Scientist: The site's only phenylalanine lies on a strand, in a surface made of strands, helices and a loop. The target is an antibiotic biosynthesis monooxygenase from Cytophagales, and the binder is a nanobody, numbered sequentially rather than by an antibody scheme.

Target: MEKTTIPATKYGLTGKFRAKAGQADKLTAILLEASRQVSAVKGIRVYAIGRDPKDENVIHVMEIWDSKEDHDQSLALPETRALIGQAMPLIDGKPEGVALEMVGGLGVD

Starting nanobody: QLQLVESGGGLVQAGGSMRLSCAASRNINGYAVGWHRQAPGKQRELVAKIELYVESYADSVKGRFTISRDNTKNTVYLQMNSLKVEDTAVYYCAALDFATKETYWGQGTQVTVSS

Folding the sequences together gives this model.
């Protein structure tokens, strides 16, 4: 009987950010720079930024990582911490986020 | 060294509410922040945390407790509603430095829920 190896579950993270009035383009640019900087980081699979079509001040971020540990280690990088420091003052209120156990899908597997 | 000081604990009747505060000695951006508790004779357990922008809660407190932070005051809060006798514990504020993996702890504040 052949043993089937079950792949480790990937880590998903979704975020919703409301920019302060007039800051949505700048916040988007910071998030796009974050996506470029994480491109060489261990375990990154997806880092996508979208503008909410119903509210010009709302930006959505979707991330998929090989593991939560790889994601958490990316937050220790000096350049990542710098971008977070630039982004946080531009955000109105509390960001909303959900962590996910990725179960699969095209572009995820 | 980051220092954390809890306040707001005390005696409360079951069904009541209480808000804990944790003052940080400096800016806490770049830290995962949270609350843990330890009941007598038990191990310290996670109650709630904020990692970047994701909140998570122990199953035993979901829907009753809310963690929040105010970065302008370098303060973390735990709003505790619908308190139960089993919530009686010393509550500790914690901050994890993502860069160094070091965890900083406060001295704790006692919460006692009487029936």
């Amino acid at each position: 009987m052949e043993k089937t190896t079950i792949p480790a579950t990937k880590y998903g993270l979704t975020g919703k950010f409301r920019a302060k009035a007039g800051q949505a383009d700048k916040l988007t640019a910071i998030l796009l720079e974050a996506s470029r900087q994480v491109s060489a980081v261990k375990g990154i699979r997806v880092y996508a930024i979208g503008r909410d079509p119903k509210d010009e001040n709302v930006i959505h971020v979707m991330e998929i990582w090989d593991s939560k540990e790889d994601h958490d280690q990316s937050l220790a990088l000096p350049e990542t911490r710098a971008l977070i420091g630039q982004a946080m003052p531009l955000i109105d209120g509390k960001p909303e986020g959900v962590a996910l156990e990725m179960v699969g899908g095209l572009g995820v597997d | 060294q980051l220092q954390l000081v809890e306040s707001g604990g005390g005696l409360v009747q079951a069904g009541g509410s209480m808000r804990l505060s944790c003052a940080a000695s400096r800016n806490i951006n770049g830290y995962a922040v949270g609350w843990h508790r330890q009941a007598p004779g038990k191990q310290r357990e996670l109650v709630a945390k904020i990692e970047l922008y994701v909140e998570s809660y122990a199953d035993s407190v979901k829907g009753r407790f809310t963690i929040s932070r105010d970065n302008t005051k370098n303060t973390v809060y735990l709003q505790m509603n619908s308190l139960k006798v089993e919530d009686t514990a010393v509550y500790y504020c914690a901050a994890l430095d993502f860069a160094t993996k070091e965890t900083y702890w406060g001295q704790g504040t006692q919460v006692t829920v009487s029936s």

Colleague: All the structures and outcomes here come from computation, with no experimental test behind them. Each trial is compared with the parent, the best design up to that point.

Scientist: What does Y53->R do in the binder's CDR2?

Colleague: It is predicted to impair binding. An aromatic ring gives way to a flexible, positive side chain, but neither version has a reliable placement on the target, so contacts cannot explain the result.

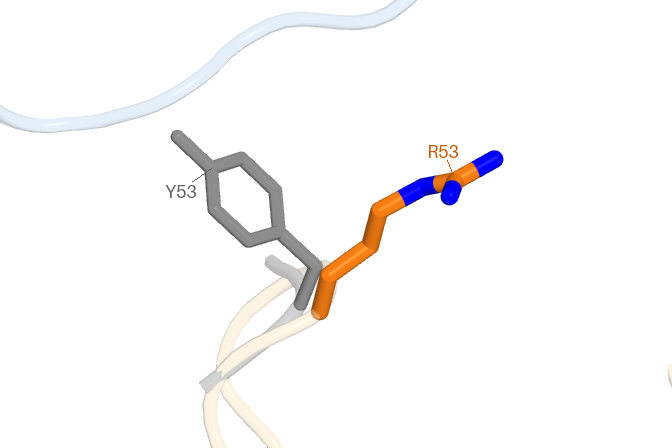
Y53->R, with the old binder overlaid on the new pose, the old side chain gray and the new orange; target residues, otherwise blue, are too distant to appear. Only one of the repeated predictions is pictured each time, with dashes for its possible hydrogen bonds; the text follows the consensus of the predictions, so the two can differ.

Scientist: And L52->G + Y53->P, in the same loop?

Colleague: Together they are predicted to impair binding, so the start remains the parent. Glycine loosens a backbone and proline constrains it, but the placement is still uncertain, and neither substitution can be blamed alone.

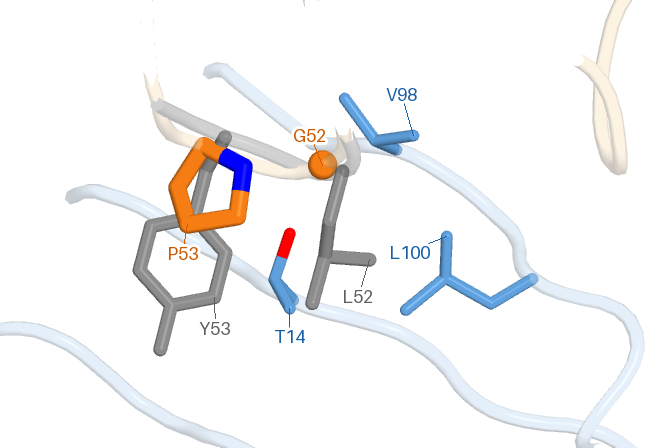
L52->G + Y53->P near target T14, V98 and L100, with the old binder overlaid on the new pose.

Scientist: What about G30->L in CDR1?

Colleague: That is predicted to improve binding, and it enters the parent. The binder now takes a credible position, with L30 against the target's helical residues R81 and I84. Leucine probably supplies nonpolar surface that glycine lacks, suited to the isoleucine and the arginine's hydrocarbon stem.

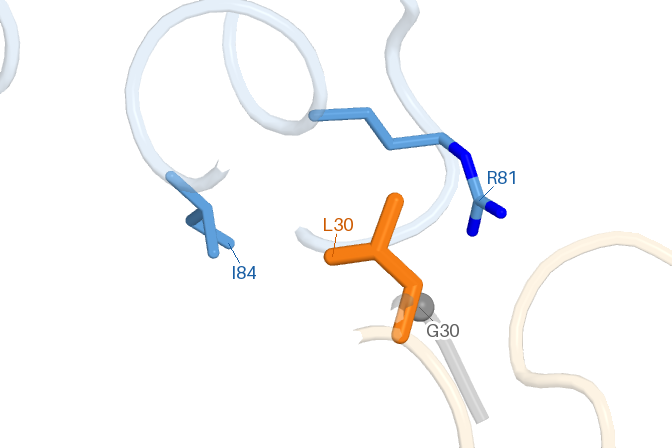
G30->L beside target R81 and I84.

Scientist: How does D97->N in CDR3 fare?

Colleague: It is predicted to impair binding. Binder D97 only grazes target R81, yet with asparagine the placement becomes uncertain. The side chains are similar in size, which suggests that the negative charge near the arginine matters.

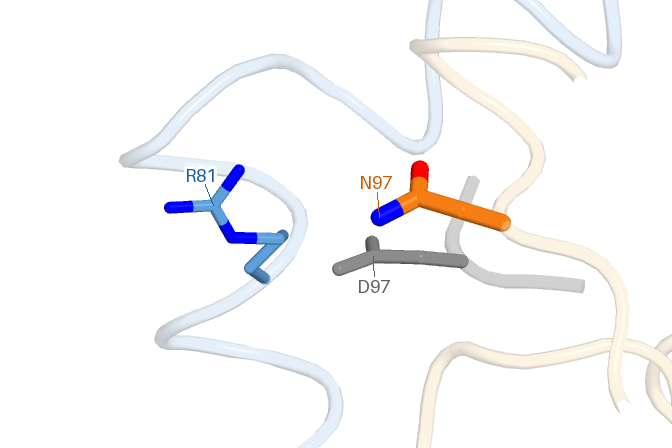
D97->N near target R81.

Scientist: And F98->Y, next door?

Colleague: This substitution is predicted to improve binding and is kept. Binder F98 rests on target L75, while tyrosine reaches D72 as well, perhaps because its hydroxyl suits that polar neighbour. Elsewhere, binder V54 gains contact with target A99, and binder Y53 loses a hydrogen bond to target E63.

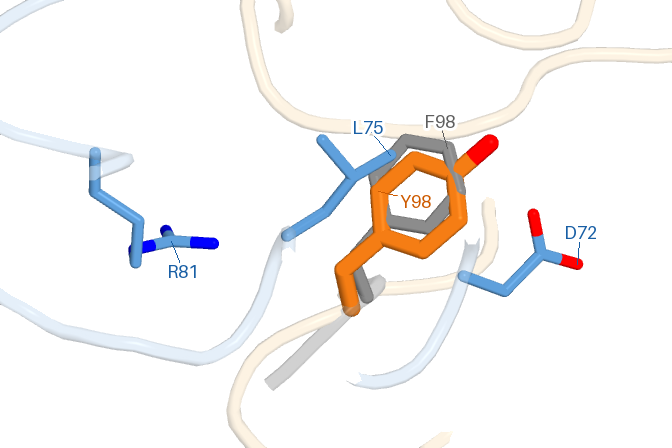
F98->Y with target D72, L75 and R81.

Scientist: What happens with Y53->V?

Colleague: Predicted binding is essentially unchanged, and the parent keeps Y53. The tyrosine lies against target L13, G15, F17, P95 and G97. Valine gives up L13 and G15 but adds target E96 and a hydrogen bond between its backbone and that of G97, which may compensate.

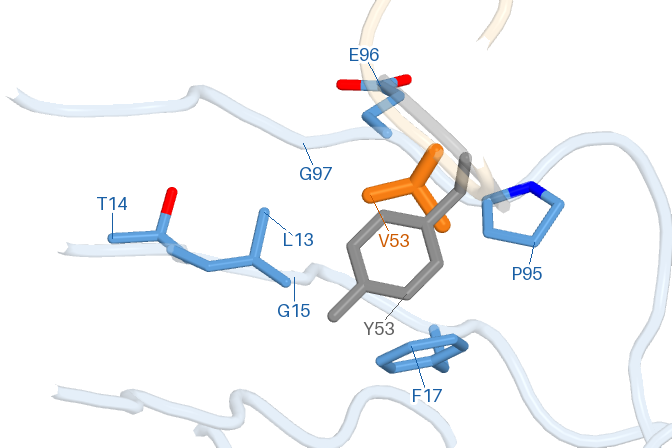
Y53->V among target L13, G15, F17, P95, E96 and G97.

Scientist: What does Y98->E do?

Colleague: It is predicted to impair binding severely. The ring that meets target D72 and L75 is gone, and the binder has no dependable placement. A carboxylate is plausibly repelled by D72 and a poor partner for leucine.

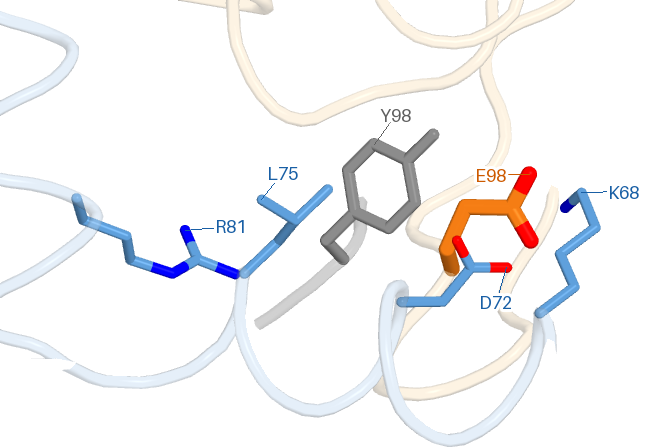
Y98->E with target K68, D72, L75 and R81.

Scientist: And V54->S in CDR2?

Colleague: Serine is predicted to impair binding greatly. Binder V54 sits against the target strand at G97, V98 and A99, whereas the serine variant cannot be placed reliably. A small polar group probably cannot replace that hydrophobic contact.

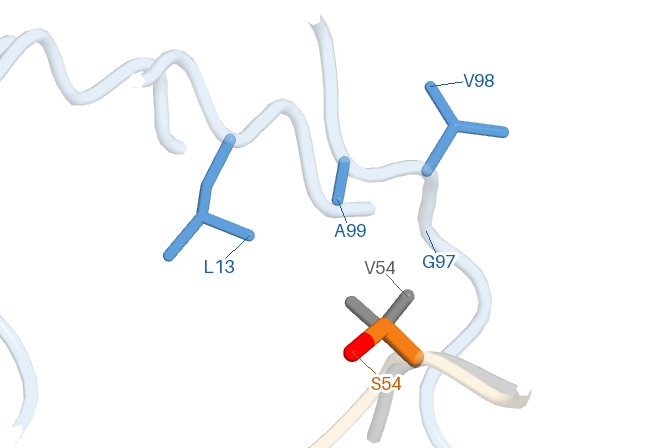
V54->S near target L13, G97, V98 and A99.

Scientist: How about N29->D + V54->I, in CDR1 and CDR2?

Colleague: The pair is predicted to improve binding, and both carry forward. Binder residue 29 touches target M88 either way. Isoleucine keeps target G97 and V98 and trades A99 for L13, while binder Y53 gains contact with target T14 and a hydrogen bond to its backbone. A better fit on the strands may contribute, but the substitutions' effects cannot be separated.

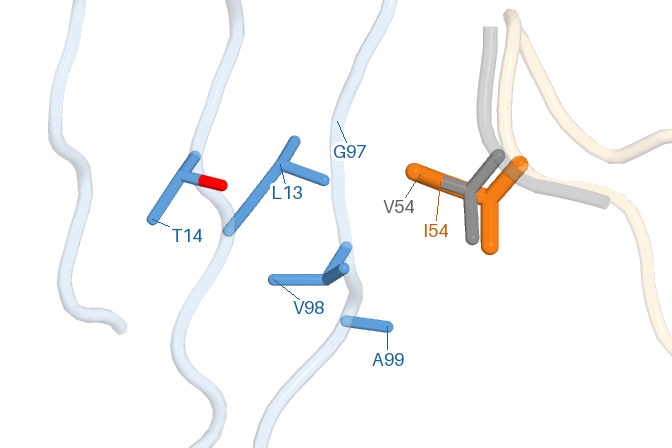
V54->I with target L13, T14, G97, V98 and A99.

Scientist: What does Y98->F do in this parent?

Colleague: Removing the hydroxyl is predicted to impair binding. Both rings touch target D72 and L75, and binder A99 even gains target A76, so the contacts leave this unexplained. It does agree with the earlier preference for tyrosine.

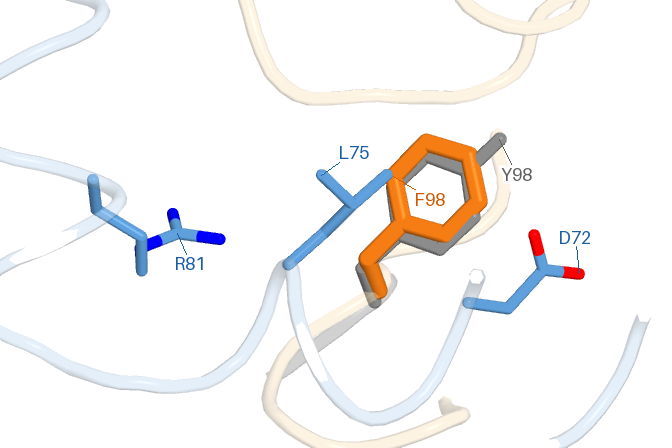
Y98->F beside target D72, L75 and R81.

Scientist: And Y98->N?

Colleague: That is predicted to impair binding sharply. Where tyrosine lies against target D72 and L75, asparagine only brushes them and A76. Polarity without the ring's reach and surface seems insufficient.

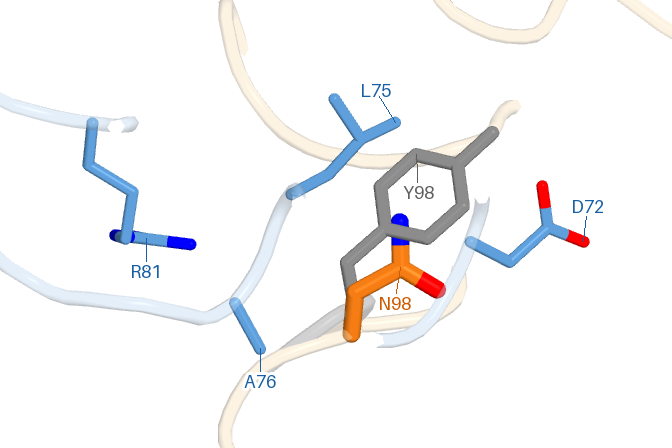
Y98->N with target D72, L75, A76 and R81.

Scientist: What comes of I54->L + Y98->R?

Colleague: The combination is predicted to impair binding heavily. Binder R98 keeps the tyrosine's partners, adds target A76 and forms a salt bridge with D72, but binder L54 retains only target L13. Target K68 loses its salt bridge with binder E51 and lies near the like-charged binder K49. Binder Y53 also loses target L13 and the hydrogen bond to T14. These costs apparently outweigh the gains along the helices, though neither substitution is isolated here.

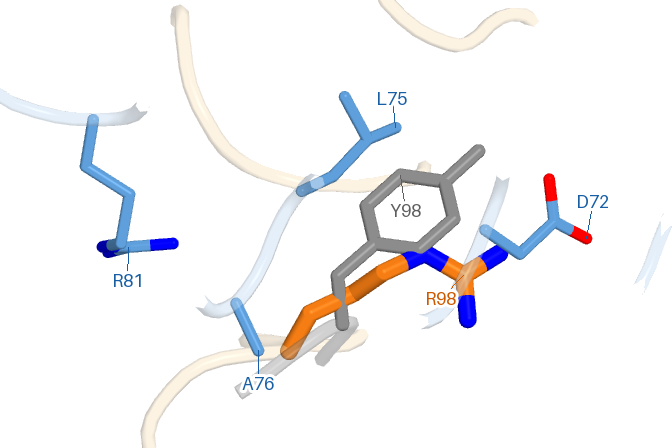
Y98->R near target D72, L75, A76 and R81.

Scientist: And I54->L alone?

Colleague: It is predicted to impair binding, though less than the pair. Leucine keeps target L13, G97 and V98 and adds A99, so no partner is missing. Isoleucine's branching close to the backbone may simply fit these strands better.

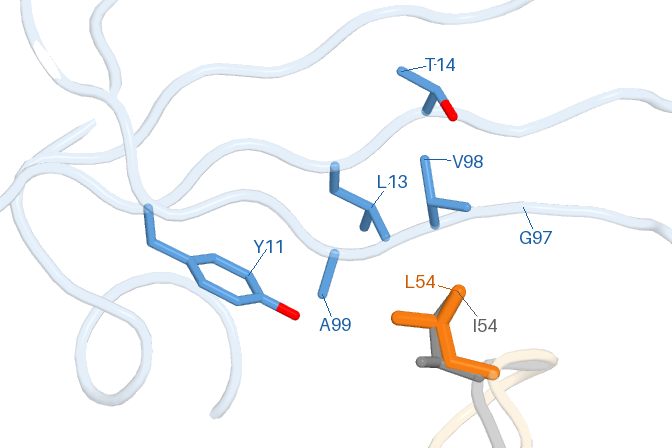
I54->L among target L13, G97, V98 and A99.

Scientist: What about A99->S in the binder's CDR3?

Colleague: Binding is predicted to stay about level, and alanine remains. Both side chains touch target R81, so the added hydroxyl seems to make little difference.

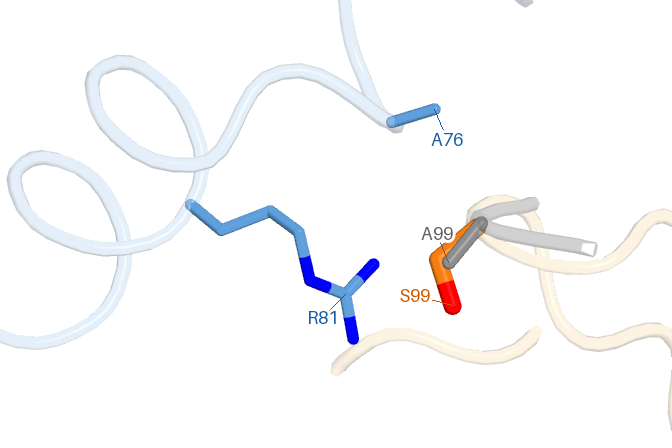
Binder A99->S near target A76 and R81.

Scientist: And L96->F, also in CDR3?

Colleague: Phenylalanine is predicted to improve binding and joins the parent. Neither residue makes lasting contact with the target, and binder Y53 loses its hydrogen bond to the target's T14 backbone, so contacts do not explain the gain. An effect on the loop's shape is only a guess.

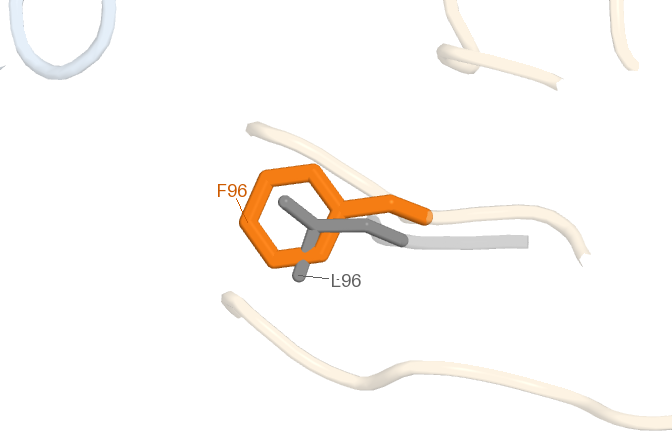
L96->F, with no target residue near enough to be drawn.

Scientist: How does L30->W fare?

Colleague: It is predicted to impair binding strongly. Tryptophan keeps target R81 and I84 and extends to G85 and M88. Although it touches more of the target, its rigid bulk may be hard to accommodate against this helix.

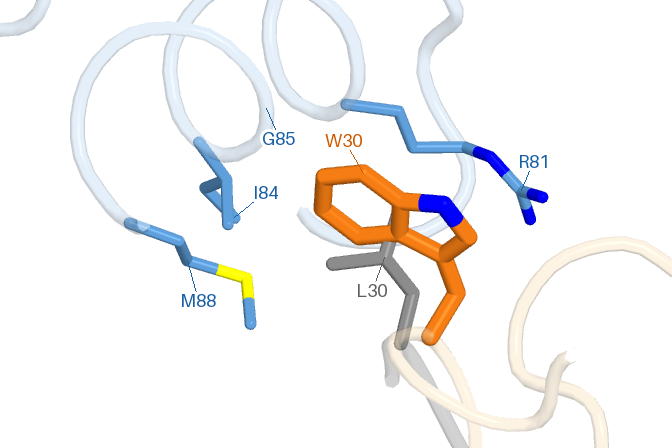
L30->W with target R81, I84, G85 and M88.

Scientist: What happens with I54->H?

Colleague: Histidine is predicted to impair binding greatly. It keeps isoleucine's contacts with target L13 and G97 but exchanges V98 for A99. Binder Y53 gains a hydrogen bond to target E63 and another between its backbone and that of target G97. These apparently do not make up for placing a polar ring on a largely hydrophobic patch.

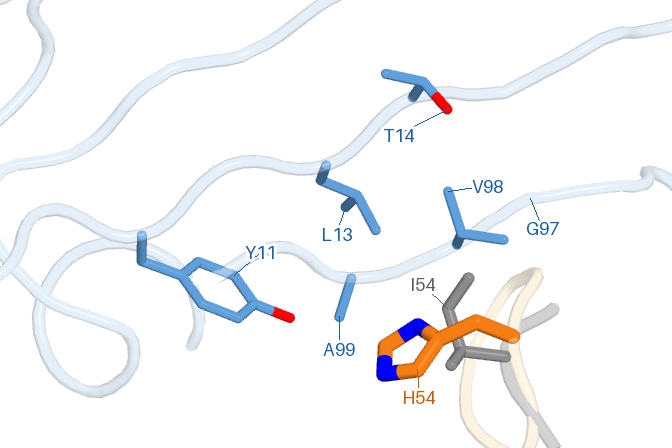
I54->H among target L13, G97, V98 and A99.

Scientist: What does E51->D do in CDR2?

Colleague: The shorter acid is predicted to impair binding. Binder E51 forms a salt bridge with target K68, despite the nearby negative D72. Aspartate instead pairs with target R81 and touches L75, and the binder shifts. Some new contacts form, but binder L30, L52 and I54 lose their packing against target R81, L75 and G97, respectively. Glutamate's length is probably needed to reach K68.

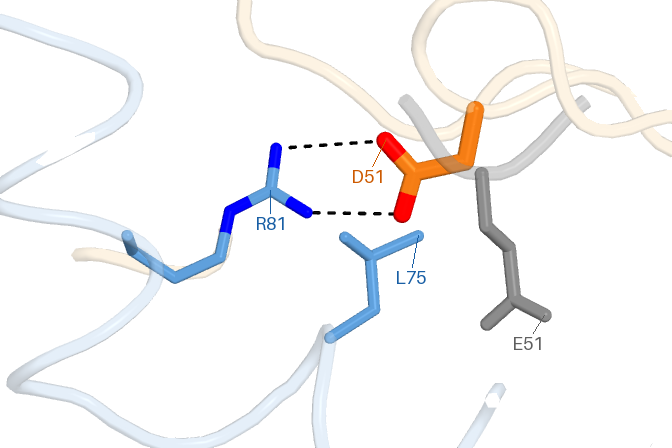
E51->D near target L75 and R81, with the old binder overlaid on the new pose.

Scientist: And L30->G?

Colleague: Glycine is predicted to impair binding by a wide margin. It loses target I84 and hardly reaches R81, while binder D29 and A99 come away from target M88 and R81, respectively. Leucine thus seems to steady neighbouring contacts as well as making its own.

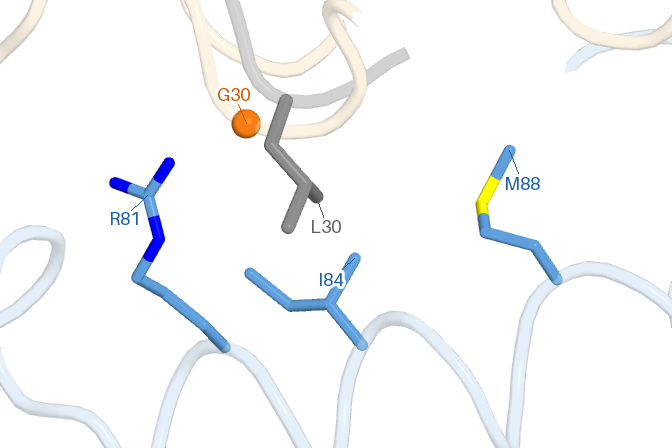
L30->G with target R81, I84 and M88.

Scientist: Which design ranks highest overall?

Colleague: The one carrying N29->D + G30->L + V54->I + L96->F + F98->Y. It is predicted to bind far better than the start, with a confidently modelled interface.

Its sequence is: QLQLVESGGGLVQAGGSMRLSCAASRNIDLYAVGWHRQAPGKQRELVAKIELYIESYADSVKGRFTISRDNTKNTVYLQMNSLKVEDTAVYYCAAFDYATKETYWGQGTQVTVSS

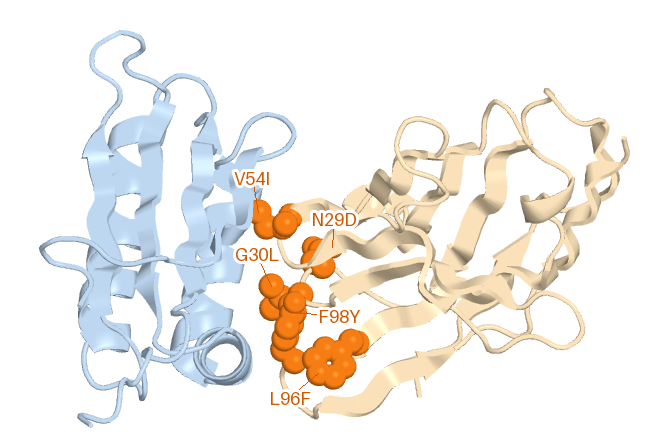
The whole final complex, with the target pale blue, the binder pale orange and side chains that differ from the start as orange spheres.

Scientist: So what does this target want from a binder?

Colleague: On the target's strands, the predictions favor hydrophobic CDR2 side chains. Binder Y53 spreads across target F17 and its surroundings, though valine does about as well, and position 54 suits a nonpolar, beta-branched residue such as isoleucine. On the helices, they favor a medium-sized leucine at binder position 30 against target R81 and I84, and tyrosine at 98 against target D72 and L75, with binder L52 also meeting L75.

Binder acids E51, E55 and D97 form modelled salt bridges with target K68, K94 and R81, respectively, although no trial varies E55. Binder F96 is favored without steady contact, and position 99 accepts alanine or serine.

In the binder, the predictions argue against glycine or tryptophan at 30, arginine at 53, polar residues or leucine at 54, and losing the ring at 98. They also disfavor shortening E51 or neutralizing D97. Extra contacts alone are a poor guide, since size and shape appear to matter more.